# Tuning an antibody against a YkuS family protein

The target is a YkuS family protein from Sulfobacillus. Its binding site combines strands, neighboring loops and an arginine-rich helical stretch, and the binder is an antibody Fv. Every structure and outcome described here is computed rather than measured.

Target sequence: MTPKTIAVEDQLSPFEKALVDAGFRVIPLTEEALSQAQAIVVQGTDIHFLGMEDPMTLAPVINADGRTPADVVHEVERRLLRE

Starting antibody: VH: QVQLVQSGAEVKKPGSSVKVSCKASGGSLGLYIVGWVRQAPGQGLEWVGSVLASFGMVNYARKFQGRVTITADKSSNIAYMELTSLRFEDTAVYYCARGLDDFYIFGGVVIVIGLDVWGQGTTVTVSS VL: QSALTQPPSASGSPGQSVTISCTGTYNDAGFINFVSWYQQHAGKVPKLMIFEVDERPSGVPDRFSGSKSGNTASLTVSGLQAEDEADYYCSSALSPDNPLVFGGGTKLTVL

Computed backbone of the complex, before any changes:
């Protein structure tokens, strides 16, 4: 099975490492990443998504500000790996 | 911790415009959806539109398209809703509300999963 | 005539359970997963009680619960108390063109 791909605003942060440890593929949040990512983790940088995603794809956006890496992993799993 | 404080009540004539402000304290607006919801006397809640300033996204309910402008100023932490060409039926309490930490996007559209912090409301009365 | 249909009223006695329904026509079956519930006491601002069908914000007692079946989401208030008397609104996305809609509201009376 292909692991779910998470685009992360700060790919060298503890959040990136926690997501990799949980079994996710982590990529940097770039214009090209939005076509590959099933979820997006952000911390506070201005990011414009208009016209960059497949309009038929729902993507959760998780705000890492004020959260632990474990909390963010939990929210990603809850929204992507629901039974 | 986060509080939303709205501008004061307004009495307006038909055909005029109103601009309501919503100032956040105890947290930033930039990565949060700010939704505008109105409630006419004795009626239910009605979504007007939403802004997500850090993503440059704004969405309006179809009913208000062309008459409403929603903006946010990240540096002052204030969101605005301006409604033009006012009619008697625009008489309502207008709320701003901040979304949860997380949301969904679908193309250029923001999907709100909940509005958990509400402003006190701004009464707009449209009368002759 | 909201696209989310709620009964206009519901009632129960203290200690009983009451369920309020919210039925929508969803463009994508997964959009029911965006259902939220709000409580509004007379003269007060709305309060988020449930989001994403069955999640409770911090501070909301667990006697408030949510569920779904088909195109219908439900709010259940168990152990009904006098302070639960209020108006209750559901909300959800129905389509990308209709990303937030409120139901017409249900007036809950505690007998």

H: and L: mark the antibody's heavy and light chains, each numbered sequentially, and unprefixed residues belong to the target. Each variant is compared with the parent sequence, the best design so far.

## H:Asp101Gln + L:Glu52Leu

Q: Does H:Asp101Gln + L:Glu52Leu reduce how well the antibody holds onto the target?

A: No, the predicted hold becomes much firmer. In CDR-H3, H:Asp101 only grazes Asn63 and Arg67, whereas glutamine rests against both and hydrogen-bonds to the backbone of Asn63 and Asp65. In CDR-L2, leucine gives up salt bridges to Arg78, Arg79 and Arg82, and its backbone hydrogen-bonds to Arg82. L:Glu55 picks up bridges to Arg79 and Arg82, while H:Asp102 loses Arg79.

Glutamine's longer reach and ability to donate hydrogen bonds may explain the gain, though this pair cannot separate the swaps. Both enter the parent sequence.

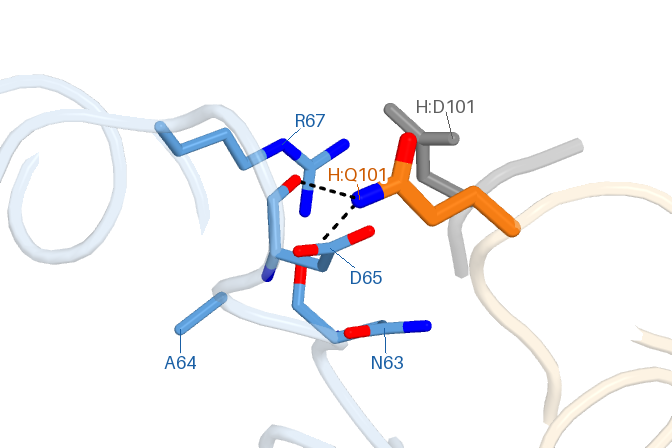
H:Asp101Gln, with the old side chain gray, the new one orange, and target residues Asn63, Ala64, Asp65 and Arg67 blue. Each close-up shows one of several predicted models, with close polar atoms joined by dashes; the description keeps to bonds found in a majority of the models.

## H:Val112Pro

Q: What's the binding verdict on H:Val112Pro?

A: Favorable: stronger predicted binding. Neither residue makes lasting contact with the target from this CDR-H3 position, so contacts do not explain the result. Proline restricts the backbone and might steady the loop. The swap is carried forward.

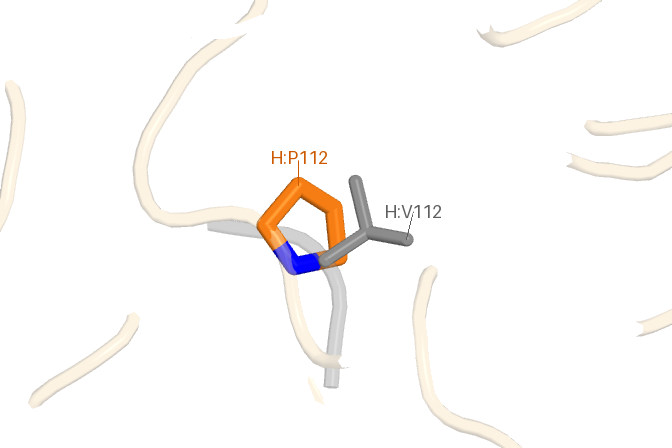
H:Val112Pro, with no target residue near enough to draw.

## H:Asp102Gly

Q: Does H:Asp102Gly tend to improve or spoil binding?

A: It is predicted to spoil it badly. This CDR-H3 aspartate lies against Ile62, hydrogen-bonds to the Asn63 backbone and forms a salt bridge with Arg67. Glycine has no side chain for these jobs, which probably explains the loss, but the variant cannot be placed reliably on the target. Aspartate stays.

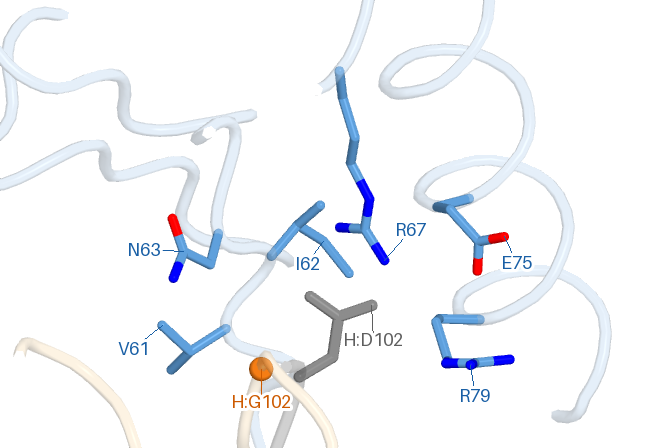
H:Asp102Gly laid onto the parent's pose, near Ile62, Asn63 and Arg67.

## H:Leu31Trp + H:Tyr104Gln

Q: Say we engineer in H:Leu31Trp + H:Tyr104Gln. Gain, loss, or no real change?

A: A predicted loss. In CDR-H1, leucine touches Val42, Gln43, Gly44 and Asn63. Tryptophan keeps only Val42 and adds a hydrogen bond to the Thr45 backbone. In CDR-H3, tyrosine lies across Leu58, Ala59, Pro60 and Arg79. Glutamine loses Leu58 but hydrogen-bonds to Arg79 and the Ala59 backbone. Elsewhere, the backbone bond between H:Ser54 and Ile47 disappears.

The new polar contacts may not repay the lost packing, though neither swap can be blamed alone. Both are dropped.

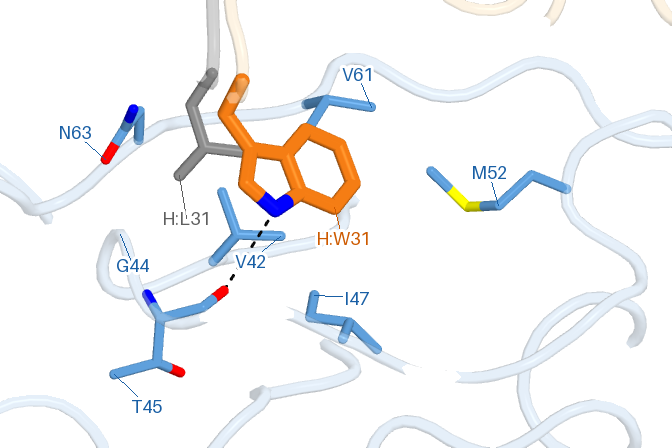
H:Leu31Trp beside Val42, Gly44, Thr45 and Asn63.

## H:Met57Leu + H:Gln101Asp

Q: So if I introduce H:Met57Leu + H:Gln101Asp, does binding go down?

A: Yes, predicted binding drops sharply. In CDR-H2, leucine reaches Gly51, where methionine has no stable contact. Aspartate at H:101 loses glutamine's bonds to the Asn63 and Asp65 backbone and most of its packing. That reversal is the likelier cause, although it is not tested alone. The parent sequence stands.

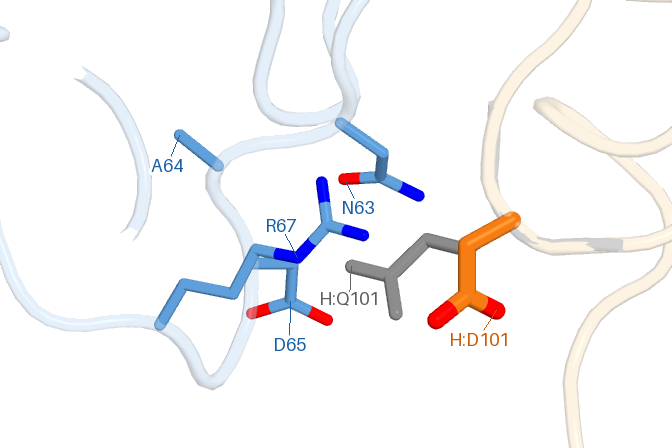
H:Gln101Asp beside Asn63, Asp65 and Arg67.

## H:Asp102Asn

Q: Does H:Asp102Asn loosen the antibody's hold?

A: Yes, the modelled hold is greatly reduced. Asparagine still touches Ile62 and hydrogen-bonds to Arg67 and Glu75, but the salt bridge and the bond to the Asn63 backbone are gone. Removing a negative charge near Glu75 apparently does not compensate. The swap is not kept.

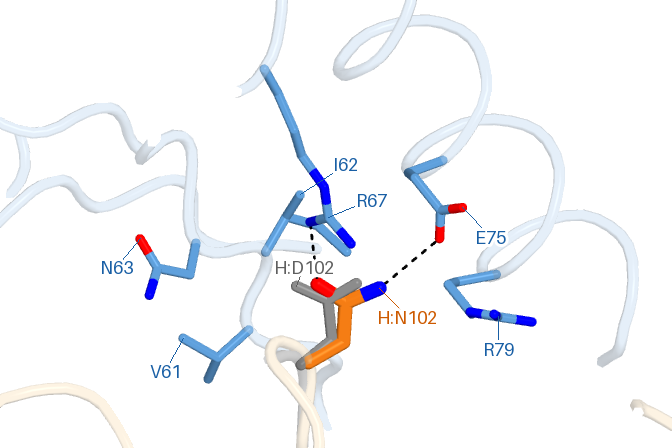
H:Asp102Asn among Ile62, Asn63, Arg67 and Glu75.

## H:Gly56Gln

Q: What's the verdict on H:Gly56Gln?

A: Indifferent: no real change in predicted binding. This CDR-H2 glycine brushes His48, and glutamine merely brushes Leu50, so the added side chain seems to find little to grip. Glycine remains.

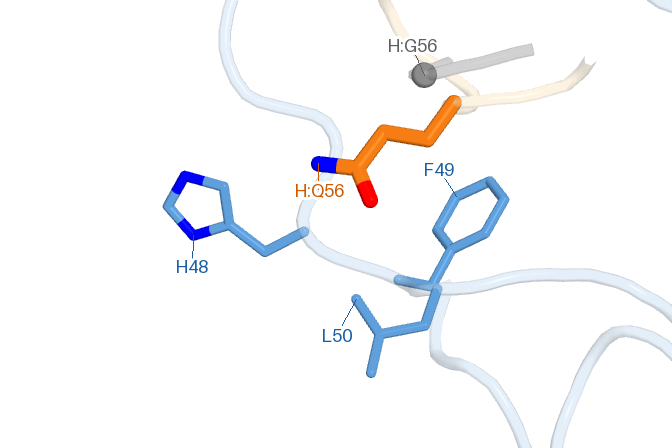
H:Gly56Gln near His48, Phe49 and Leu50.

## H:Gly56Phe

Q: Could you tell me whether H:Gly56Phe improves or spoils binding?

A: It seems to do neither in the prediction. The ring settles against Asp46 and His48, making more contact than glycine does. Extra packing here apparently adds little, and the parent sequence is unchanged.

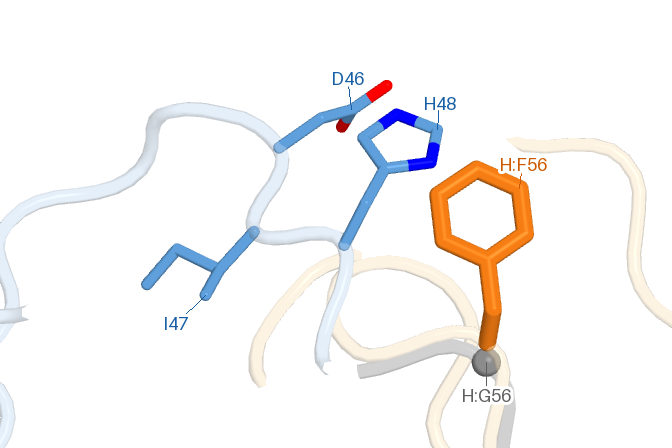
H:Gly56Phe near Asp46, Ile47 and His48.

## H:Phe103Gly

Q: Say we build in H:Phe103Gly. Gain, loss, or no real change?

A: A large predicted loss. This CDR-H3 phenylalanine pairs with Val61 backbone to backbone and also presses against it. Glycine keeps only the hydrogen bond, and H:Leu31 loses touch with Val42. Missing bulk or a floppier loop may be responsible, despite new backbone bonds from H:Gly107 to Pro55 and Thr57. Phenylalanine stays.

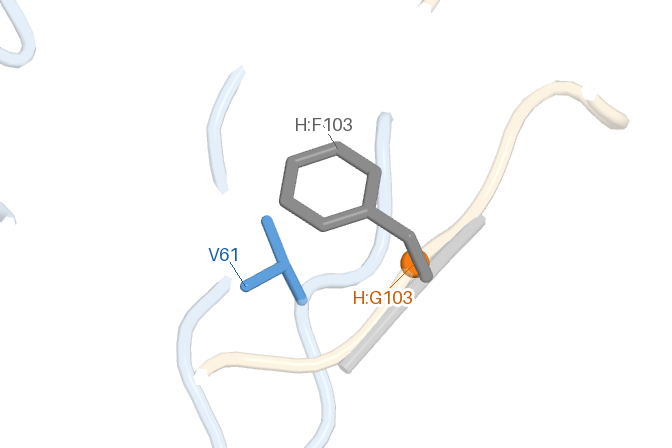
H:Phe103Gly beside Val61.

## L:Leu52Arg

Q: If I introduce L:Leu52Arg, does binding go down?

A: Yes, computed binding falls steeply. Leucine leans on Arg79 and bonds through its backbone to Arg82. Arginine touches both, but brings a positive charge beside theirs, making repulsion the likely cause. The swap is discarded.

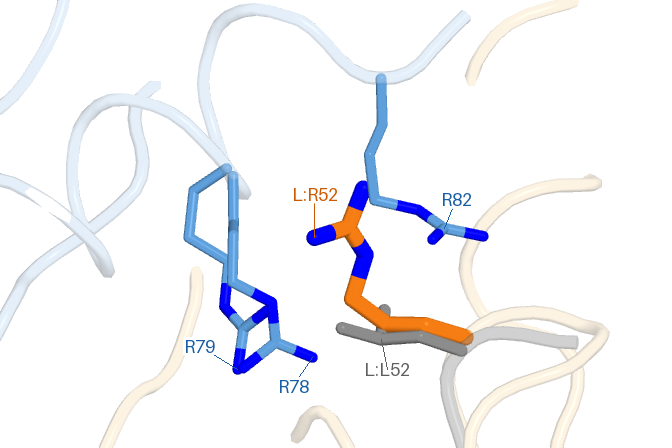
L:Leu52Arg facing Arg78, Arg79 and Arg82.

## H:Asp102Glu

Q: Does H:Asp102Glu reduce the hold on the target?

A: Yes, the predicted hold is much weaker. Glutamate retains the Ile62 contact and the Arg67 salt bridge, and adds a bridge to Arg79. Like asparagine, however, it loses the bond to the Asn63 backbone. This suggests that the position needs aspartate's short reach as well as its charge. Aspartate is retained.

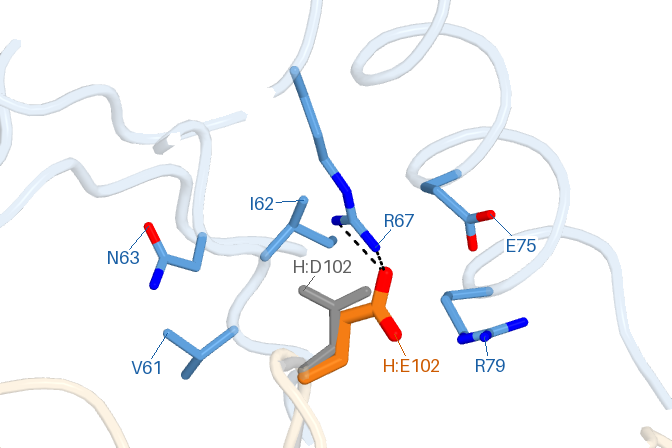
H:Asp102Glu among Ile62, Asn63, Arg67 and Arg79.

## H:Phe103Trp

Q: What's the binding verdict on H:Phe103Trp?

A: Indifferent: modelled binding is about the same. Tryptophan preserves both the backbone bond and the packing with Val61. Set beside the glycine result, this suggests that bulk matters and either aromatic side chain supplies it. The parent sequence keeps phenylalanine.

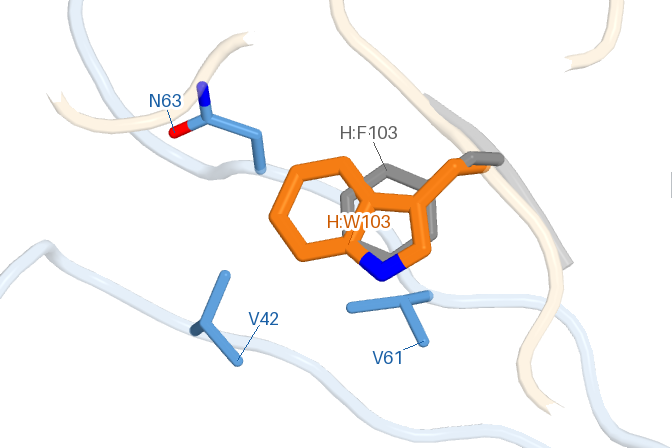
H:Phe103Trp beside Val42, Val61 and Asn63.

## H:Gly108Pro

Q: Does H:Gly108Pro tend to help or harm binding?

A: It is expected to do neither. This CDR-H3 glycine skims Met52, while proline rests on Met56. The loop seems to tolerate the stiffer residue without profiting from it, and the swap is left out.

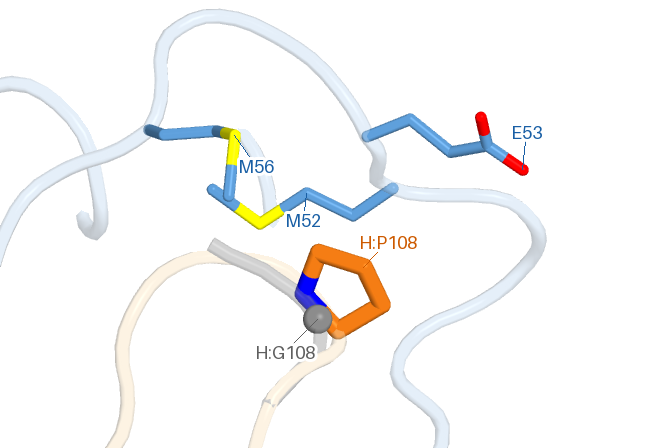
H:Gly108Pro near Met52, Glu53 and Met56.

## L:Leu52Val

Q: Suppose we make L:Leu52Val. Gain, loss, or no real change?

A: No real change is predicted. The shorter valine loses contact with Arg79 but keeps the backbone's bond to Arg82, so leucine's packing probably contributes little. Valine is not adopted.

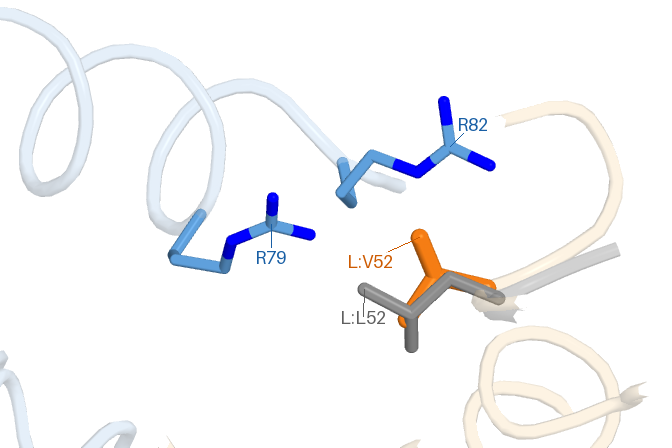
L:Leu52Val beside Arg79 and Arg82.

## L:Leu52Glu

Q: So if I introduce L:Leu52Glu, does binding go down?

A: No, predicted binding goes up. Glutamate trades leucine's contacts for salt bridges with Arg78 and Arg79. H:Asp102 regains packing against Arg79, although L:Asp54 and L:Glu55 lose bridges to Arg82, and L:Glu55 also loses Arg79.

Charge plausibly explains the order at L:52, with negative ahead of neutral and neutral ahead of positive. The starting glutamate returns to the parent sequence, which also points to H:Asp101Gln as the source of the first variant's gain.

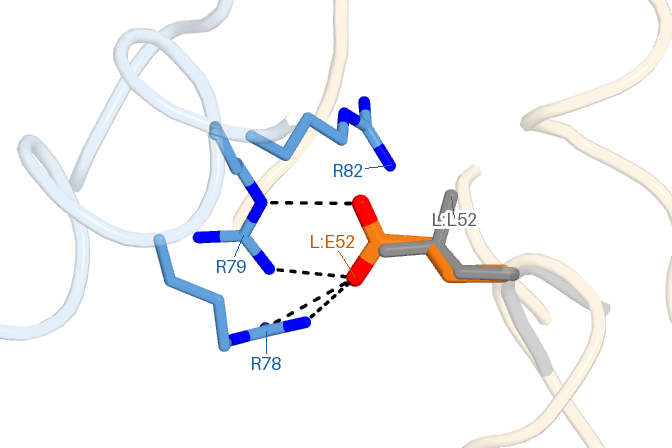
L:Leu52Glu facing Arg78, Arg79 and Arg82.

## L:Glu55Ser

Q: Does L:Glu55Ser weaken the antibody's hold?

A: No, the computed hold is essentially unaffected. This CDR-L2 glutamate lies against Arg78 and forms a salt bridge with it, while serine hardly reaches it. The bridge may be dispensable because L:Glu52 also engages Arg78. The parent sequence stands.

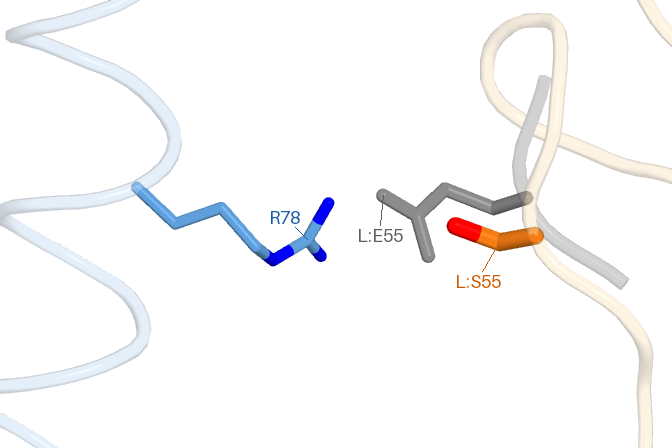
L:Glu55Ser beside Arg78.

## The resulting design

The best design is the L:Leu52Glu variant, which differs from the start only by H:Asp101Gln + H:Val112Pro. It is predicted to bind far better than the starting antibody, with a confidently modelled interface.

Final antibody: VH: QVQLVQSGAEVKKPGSSVKVSCKASGGSLGLYIVGWVRQAPGQGLEWVGSVLASFGMVNYARKFQGRVTITADKSSNIAYMELTSLRFEDTAVYYCARGLQDFYIFGGVVIPIGLDVWGQGTTVTVSS VL: QSALTQPPSASGSPGQSVTISCTGTYNDAGFINFVSWYQQHAGKVPKLMIFEVDERPSGVPDRFSGSKSGNTASLTVSGLQAEDEADYYCSSALSPDNPLVFGGGTKLTVL

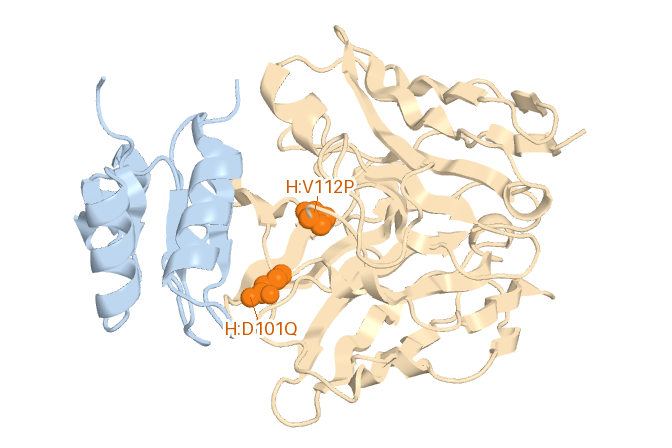
The final complex, with the target pale blue, the antibody pale orange, and the side chains changed from the start as orange spheres.

## What this target wants

The predictions favor a CDR-H3 that runs along the target strand from Ala59 to Asn63. They prefer glutamine at H:101 to reach the target's backbone, aspartate at H:102 to engage both Asn63 and Arg67, and an aromatic side chain at H:103 against Val61. H:Tyr104, H:Ile105 and H:Phe106 extend the modelled packing, though none is tested alone. Proline is favored at H:112 without steady target contact, and glutamate at L:52 facing the helical arginines.

The swaps tried at H:56, H:108 and L:55 make little predicted difference, so a visible contact need not be a valuable one. The predictions argue against replacing H:Asp102 even with a close relative, stripping the side chain from H:103, placing a positive charge at L:52 and, less directly, returning H:101 to aspartate.